Engineer: The surface this nanobody covers lies on the small subunit of bacterial acetolactate synthase. It is mostly helical, with a hydrophobic patch amid charged side chains.

The target sequence is MSSNKNQRTITSLVQDRPGVLSRISGLFRRRGFNIASLAVGSSEEPGLSRMTFVVEGSATSLKSVAEQLDKLIEVVEAKDITDKNIVWRELALIKVSSNEKTRSEILDLAKIFRVNIIDIGVSSLTMEITGGKEKIDSLIELLRKFDIKEVIRTGRVATLRGTLIEGRPDGEYKSHSGANIQNDSEEIYESGSV

The starting nanobody is QVQLQESGGGLVQAGGSLRLSCAASGQTFSLNVMGWFRQAPGKEREFVALIVLDDGKRYYADSVQGRFTISRDNAETTVYLQMNSLKPEDTAVYYCAALSSLDDSGAGDFDYWGQGTQVTVSS

Here is the predicted structure of the unmutated complex.
């Protein structure tokens, strides 16, 4: 029953105040957007949090989702990074049953997927895996025969690749000669051009 | 840094066989796992098989266990998928994928992907 609907990855920087998430979810409800995943955490700026949304909807309505978020007073910045050069990960914790007969095979799978064993119980192992959907889902499929006790996933956390920050609202941190740094962009001009 | 090139796809009758190849080129010394995924129309991409390059250990999805065999060329970084007893539900685009001990190619998934090769099984 997977949706073939269009998905967008939105990052936002928001004030860390009561009610901010409620306002964002209300906007999404009013506009008919569905949240496929949400990751939230403290940002590099005191008092601000960063959110990564994966949202679903019609292609037309999704074009403006970042702009609509950006209009909220508590949202400092919102960017649609779906088609940008990004890096992203999901973290999953997977607890599986294990015994003397199965432990070796489970550890082989952990090696293959570059996972960490973060807890060893009498009859269980807990694995930490980071990666993309296919990597995490493949490990889960291979682990199914061992009786998975619990899977906990964060959803996507994403950022732009490289050192440049596209769409930075203030542009004041330093002047970039916009000539020769980017792979695709011709923008990046010094704020001094104002 | 690493490029993966699939070949060997095509049209085959149910019950028939096909052999897919995936050649890796570039900085292949860092690859530790190669394998295959597939995506049928309207479905999500799913795991098919993996091989660990240093010890040859192999892993299969339940849906292909006993019918498909993953193998490798000892001299080069080329991986094969021998597909026997093919069924119409095996119809999909088959993708080669690789994990590197040293590299992260971007999208937060397997580090490298090929372009895909179509396999069509007719009844």
């Amino acid at each position: 029953m997977s949706s073939n609907k269009n998905q967008r990855t939105i990052t936002s920087l928001v004030q860390d105040r009561p009610g901010v998430l409620s306002r964002i979810s209300g906007l999404f409800r009013r506009r008919g957007f569905n949240i496929a995943s949400l990751a939230v955490g403290s940002s590099e700026e005191p008092g601000l949090s960063r959110m990564t949304f994966v949202v679903e909807g019609s292609a037309t309505s999704l074009k403006s989702v970042a702009e609509q978020l950006d209009k909220l007073i508590e949202v400092v910045e919102a960017k649609d990074i779906t088609d940008k050069n990004i890096v992203w990960r999901e973290l999953a914790l997977i607890k599986v049953s294990s015994n003397e007969k199965t432990r070796s095979e489970i550890l082989d799978l952990a090696k293959i997927f570059r996972v960490n064993i973060i807890d060893i119980g009498v009859s269980s192992l807990t694995m930490e895996i980071t990666g993309g959907k296919e990597k995490i889902d493949s490990l889960i499929e291979l682990l199914r025969k061992f009786d998975i006790k619990e899977v906990i996933r964060t959803g996507r956390v994403a950022t732009l690749r490289g050192t440049l920050i596209e769409g930075r609202p203030d542009g004041e941190y330093k002047s970039h000669s916009g000539a020769n740094i980017q792979n695709d962009s011709e923008e990046i001009y010094e704020s001094g051009s104002v | 840094q690493v490029q993966l090139q699939e070949s060997g796809g095509g049209l085959v009758q149910a019950g028939g066989s096909l052999r897919l190849s995936c050649a890796a080129s570039g900085q292949t010394f860092s690859l530790n796992v190669m394998g295959w995924f597939r995506q049928a129309p309207g479905k999500e991409r799913e795991f098919v098989a993996l091989i660990v390059l240093d010890d040859g250990k192999r892993y299969y999805a339940d849906s292909v266990q006993g019918r498909f065999t993953i193998s490798r060329d000892n001299a080069e970084t080329t991986v094969y998928l021998q597909m026997n007893s093919l069924k119409p539900e095996d119809t999909a685009v088959y993708y080669c994928a690789a994990l590197s001990s040293l590299d992260d190619s971007g999208a937060g998934d397997f580090d490298y992907w090929g372009q895909g090769t179509q396999v069509t099984v007719s009844s």

How do they meet?

Analyst: Every structure and binding outcome here is predicted by a model, and none is measured. Numbering runs sequentially along each chain, with no antibody scheme. The binder's CDR2 residues Leu50, Val52 and Tyr59 cover target Leu109, Ile112, Phe113 and Leu142. Its framework rests against target Glu134 and Ser138, while CDR3 reaches target Arg114, Gly132 and Lys135.

Engineer: Characterise the binding outcome of Phe110Leu, in CDR3.

Analyst: Predicted binding is impaired, so the starting design stays. Binder Phe110 lies against target Lys135, and with leucine the model cannot place the binder confidently. A broad ring may cover the lysine's hydrocarbon stem better than a smaller, branched side chain.

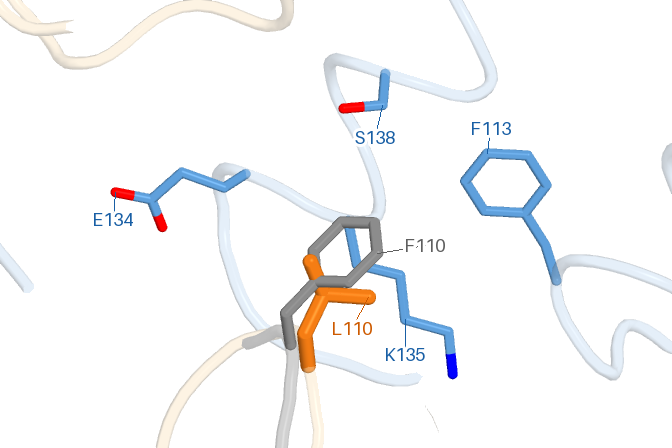
Phe110Leu is shown with the old side chain in gray, the new one in orange, and target Phe113, Glu134, Lys135 and Ser138 in blue. Only one of the repeated predictions is pictured each time, with dashes for its possible hydrogen bonds; a bond that most other predictions lack is treated as absent in the text.

Engineer: Does Gly108Asp, also in CDR3, make the binder stick better?

Analyst: Yes, it improves predicted binding and is carried forward. The glycine's backbone hydrogen bond to target Gly132 survives, while the aspartate adds packing against target Trp88 and salt bridges to Arg89 and Arg161. An acid plausibly suits those arginines, although the pose also shifts and neighbouring binder residues gain hydrogen bonds, so charge may be only part of it.

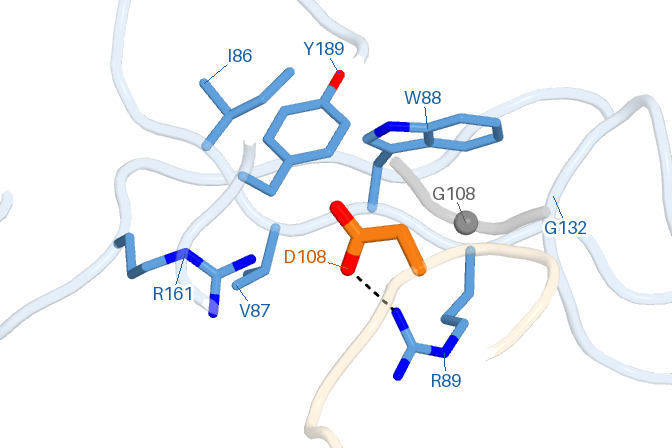
Gly108Asp is shown with target Trp88, Arg89, Gly132 and Arg161.

Engineer: What's the likely effect of Phe110Leu on this new background?

Analyst: Likely a large loss in predicted binding, so phenylalanine stays. Again a ring resting on target Lys135 gives way to a complex with no reliable pose. The added aspartate apparently cannot compensate for removing that ring.

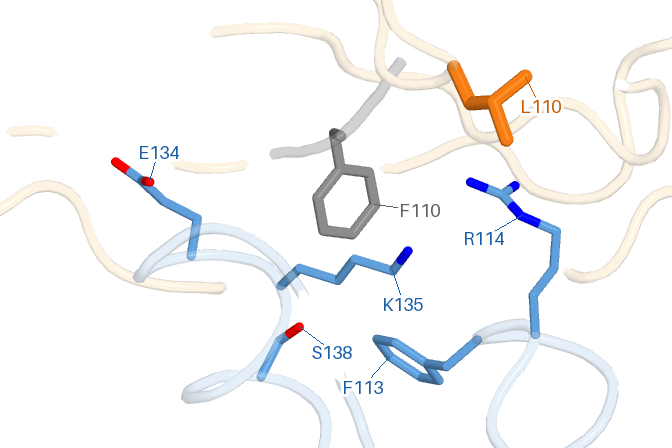
Phe110Leu is laid onto the earlier design's pose, beside target Phe113, Arg114, Glu134, Lys135 and Ser138.

Engineer: Quick check on Asp103Trp in CDR3: gain, loss, or wash?

Analyst: A predicted loss, and it is dropped. The aspartate only grazes target Arg114, and tryptophan finds no lasting partner. Elsewhere, binder Val33 loses its packing on target Ile112, as does binder Phe37 on target Ser138. The bulk or the lost charge may disturb how the loop sits.

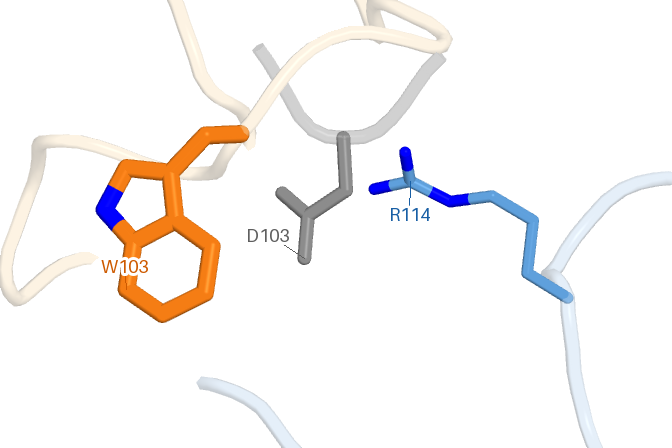
Asp103Trp is shown with target Arg114.

Engineer: Would ordering Leu99Met give me a better binder than I have now?

Analyst: Yes, a better one by prediction, and it becomes the best design so far. This CDR3 leucine only skims target Ile112, Phe113, Arg114 and Lys135, whereas methionine settles against Lys135, perhaps because its flexible chain reaches farther. Binder Ala61 gains contact with target Glu141, and binder Ser101 and Asp108 with target Arg114, though some other contacts lapse.

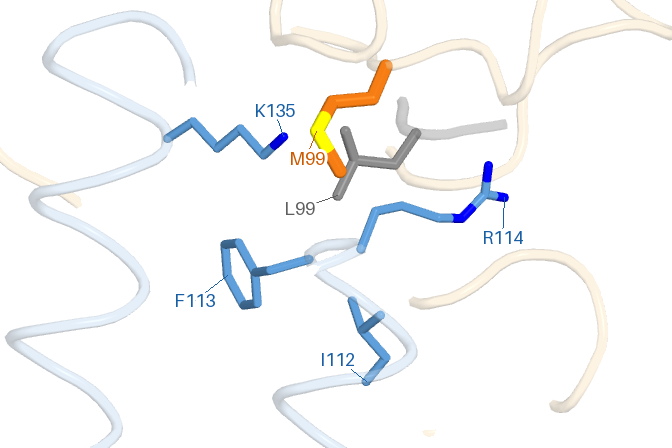
Leu99Met is shown with target Ile112, Phe113, Arg114 and Lys135.

Engineer: Should Asp109Trp be considered a downgrade from the best design so far?

Analyst: Yes, a predicted downgrade, so aspartate stays. From CDR3 it contacts target Gly131 and Lys135 and hydrogen-bonds to the backbone of Gly132. Tryptophan instead bonds with target Ile112 and Arg114 and lies against Phe113, Lys135 and Ser138. The pose shifts, and binder Phe47 and Ala61 lose target Glu141. The new contacts seem not to repay that rearrangement.

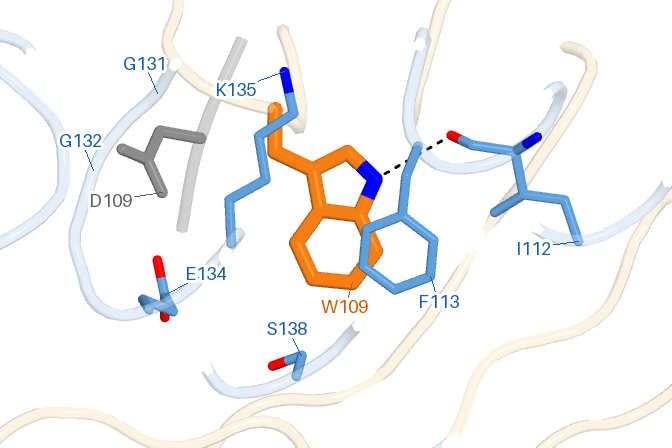
Asp109Trp is shown with target Ile112, Phe113, Gly131, Gly132, Lys135 and Ser138.

Engineer: Characterise the outcome of Ser101His, in CDR3.

Analyst: Predicted binding is essentially unchanged, and serine stays. Its backbone hydrogen bond to target Arg114 gives way to a glancing contact from histidine, which suggests that this bond contributes little.

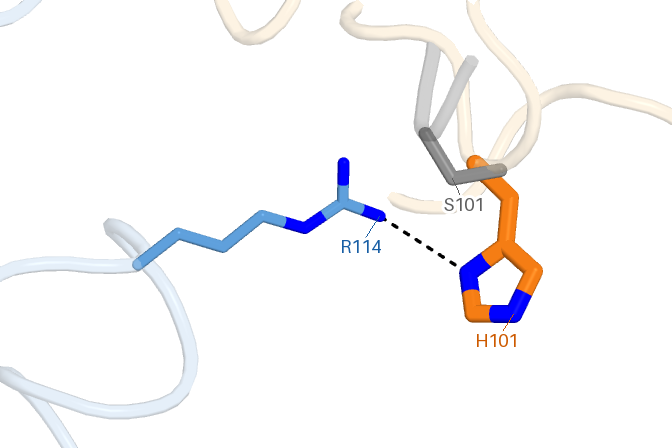
Ser101His is shown with target Arg114.

Engineer: Does Ala107Thr, in the same loop, make the binder hold on better?

Analyst: No, modelled binding stays roughly where it is, and the substitution is left out. Alanine brushes target Arg89, while threonine makes a backbone hydrogen bond to it. Meanwhile binder Ser101 loses its bond to target Arg114, so the changes may cancel, or both may be minor.

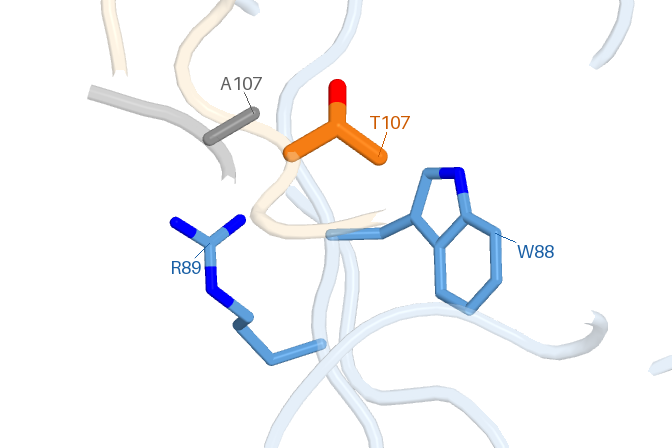
Ala107Thr is shown with target Trp88 and Arg89.

Engineer: What's the likely effect of Phe110Trp?

Analyst: A gain in binding is expected, and it is carried forward. Tryptophan keeps phenylalanine's packing against target Glu134 and Lys135 and adds a hydrogen bond to Ser138. Binder Phe37 also regains that serine, while binder Asp109 loses target Gly131. Taken with the leucine steps, this suggests a site that favors a broad aromatic face, especially one with a hydrogen-bond donor such as the indole NH.

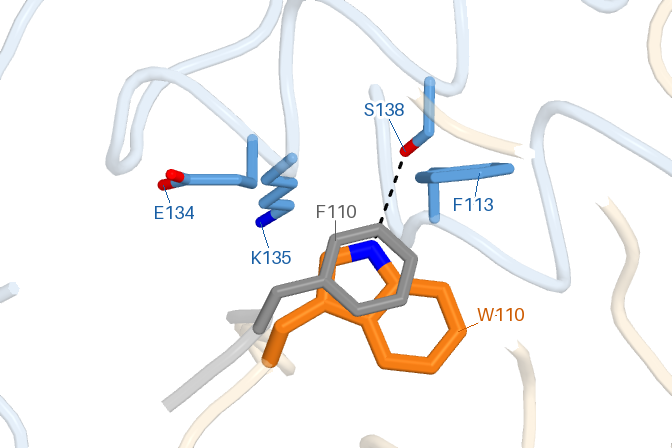
Phe110Trp is shown with target Phe113, Glu134, Lys135 and Ser138.

Engineer: Ser101Ala/Asp108Ser, both in CDR3: gain, loss, or wash?

Analyst: A predicted wash, so neither is kept. Binder position 101 has only marginal contact with target Arg114 either way. Binder Asp108 by now packs and forms a salt bridge with that arginine, and serine gives this up while keeping the backbone hydrogen bond to target Lys135. The acid looks dispensable at this stage, although the paired substitutions could mask each other.

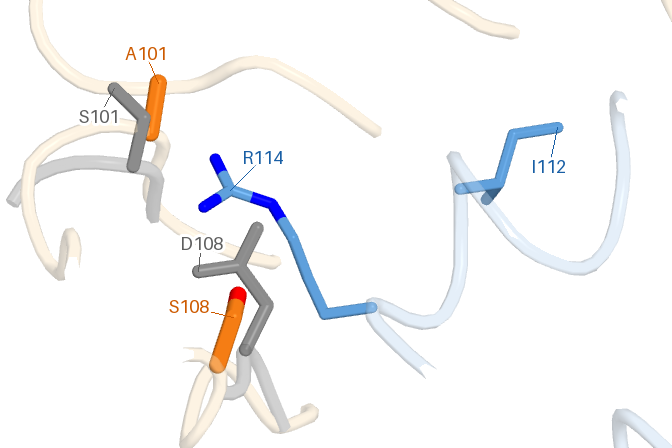
Ser101Ala/Asp108Ser is shown with target Ile112 and Arg114.

Engineer: Would ordering Val33Thr, in CDR1, give me a better binder?

Analyst: No, an equivalent one by prediction, and valine stays. The pose shifts, but both side chains only graze target Ile112. They are similar in shape, and such light contact probably makes their polarity unimportant.

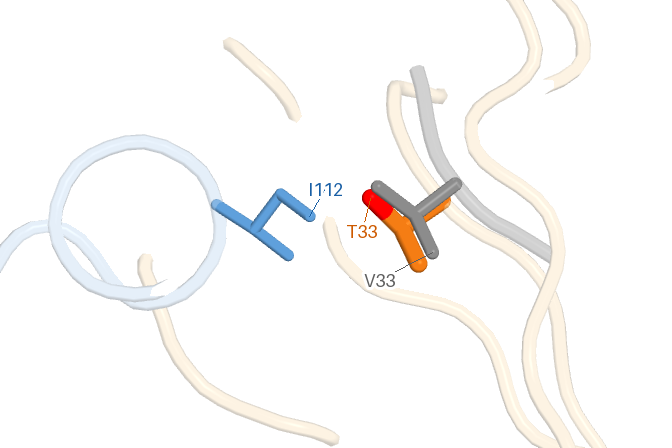
Val33Thr is shown with target Ile112.

Engineer: Is Gly106Asp a downgrade from the best design so far?

Analyst: No, the model makes it essentially a lateral move, and it is not adopted. This CDR3 glycine has no consistent target contact, and aspartate only just reaches target Arg89. Merely bringing opposite charges near each other seems insufficient.

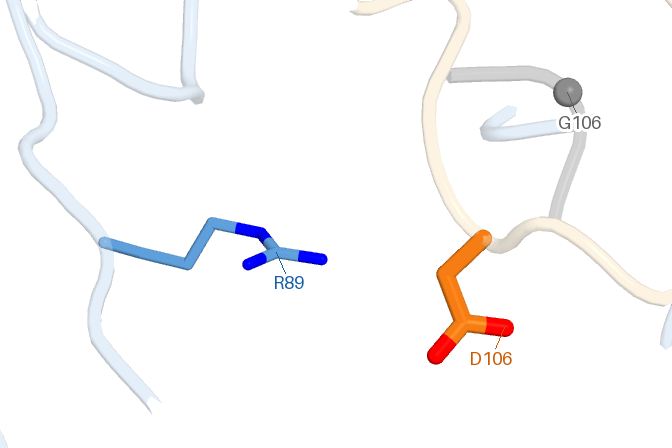
Gly106Asp is shown with target Arg89, the old binder laid onto the new pose.

Engineer: Characterise the binding outcome of Asp108Glu in the binder.

Analyst: Computed binding is about the same, so aspartate stays. Despite a shift in pose, glutamate preserves the packing and salt bridge with target Arg114 and the backbone bond to target Lys135. The extra length appears to add nothing.

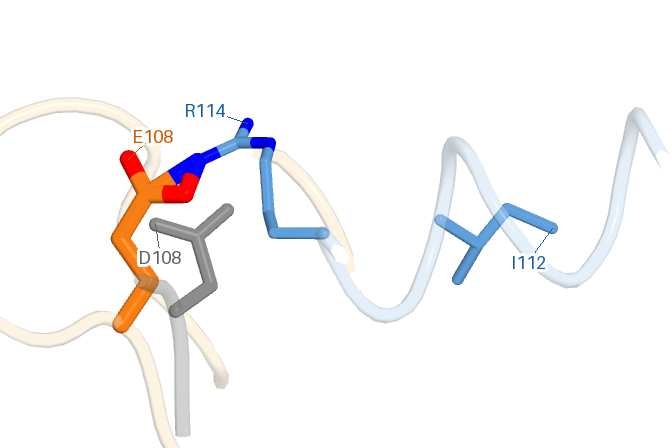
Asp108Glu is shown with target Ile112 and Arg114.

Engineer: Does Gly106Leu/Asp108Glu make the binder stick better?

Analyst: No, predicted binding hardly moves, and neither is carried forward. Leucine skims target Arg89 and Arg161, where glycine has no stable partner. Glutamate keeps the backbone bond to target Lys135 but here loses the packing and salt bridge with Arg114, again suggesting that this bridge is optional.

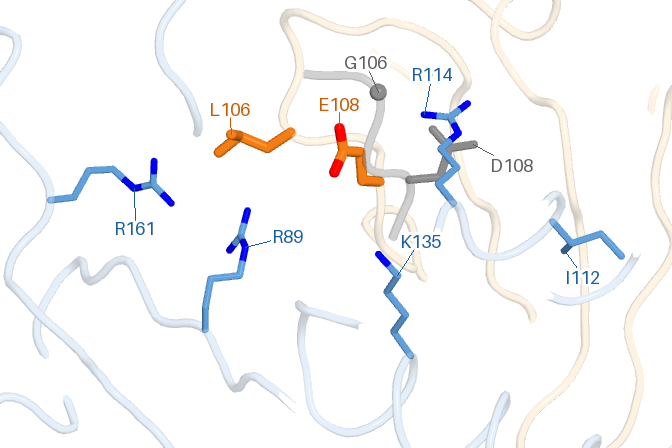
Gly106Leu/Asp108Glu is shown with target Arg89, Ile112, Arg114, Lys135 and Arg161.

Engineer: What's the likely effect of Asn32Tyr/Asp108Gly?

Analyst: Likely a gain in modelled binding, and both are kept. In CDR1, Asn32 has no persistent contact, whereas tyrosine hydrogen-bonds to the backbone of target Ile112 and lies against Arg114. Glycine at binder position 108 gives up the aspartate's hold on target Arg114 and Lys135, leaving only faint contacts. Binder Met99 gains packing on target Phe113, binder Ala107 on target Arg114, and binder Ser105 bonds through its backbone to target Arg89. Tyrosine may take over the arginine while glycine lets CDR3 resettle, but this step cannot separate their contributions.

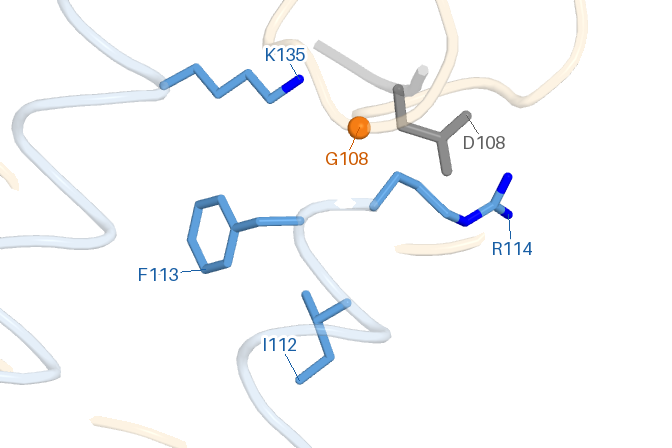
Asp108Gly is shown with target Ile112, Phe113, Arg114 and Lys135.

Engineer: Which design is best overall?

Analyst: The one carrying Asn32Tyr/Leu99Met/Phe110Trp, with position 108 back at its original glycine. It is predicted to bind far better than the start, and its interface is modelled with confidence.

Its sequence is QVQLQESGGGLVQAGGSLRLSCAASGQTFSLYVMGWFRQAPGKEREFVALIVLDDGKRYYADSVQGRFTISRDNAETTVYLQMNSLKPEDTAVYYCAAMSSLDDSGAGDWDYWGQGTQVTVSS

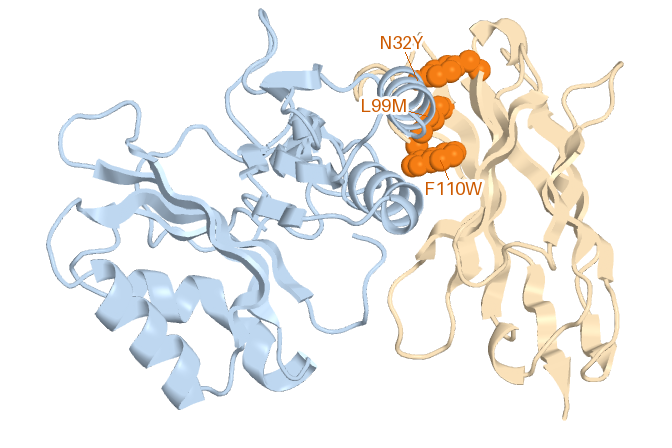
The whole final complex shows the target in pale blue and the binder in pale orange, with side chains that differ from the start as orange spheres.

Engineer: What does this target want from a binder?

Analyst: The predictions favor an aromatic residue at binder position 110 against target Glu134 and Lys135, preferably tryptophan, which also bonds to Ser138. They favor flexible methionine at 99 near target Phe113, and aspartate over tryptophan at 109, beside the backbone of target Gly132. Tyrosine at 32, reaching target Ile112 and Arg114, is favored together with glycine at 108. An acid at 108 helps early but appears replaceable later.

Around these, binder Phe37, Phe47, Leu50, Val52, Tyr59 and Trp113 supply hydrophobic packing on the helices, while binder Glu44 and Lys57 pair with target Lys133 and Asp108, respectively. No step varies them, so their importance is inferred from contacts alone.

The predictions disfavor leucine at 110 and tryptophan at 103 or 109, and they show little to gain from the substitutions tried at 33, 101, 106 and 107.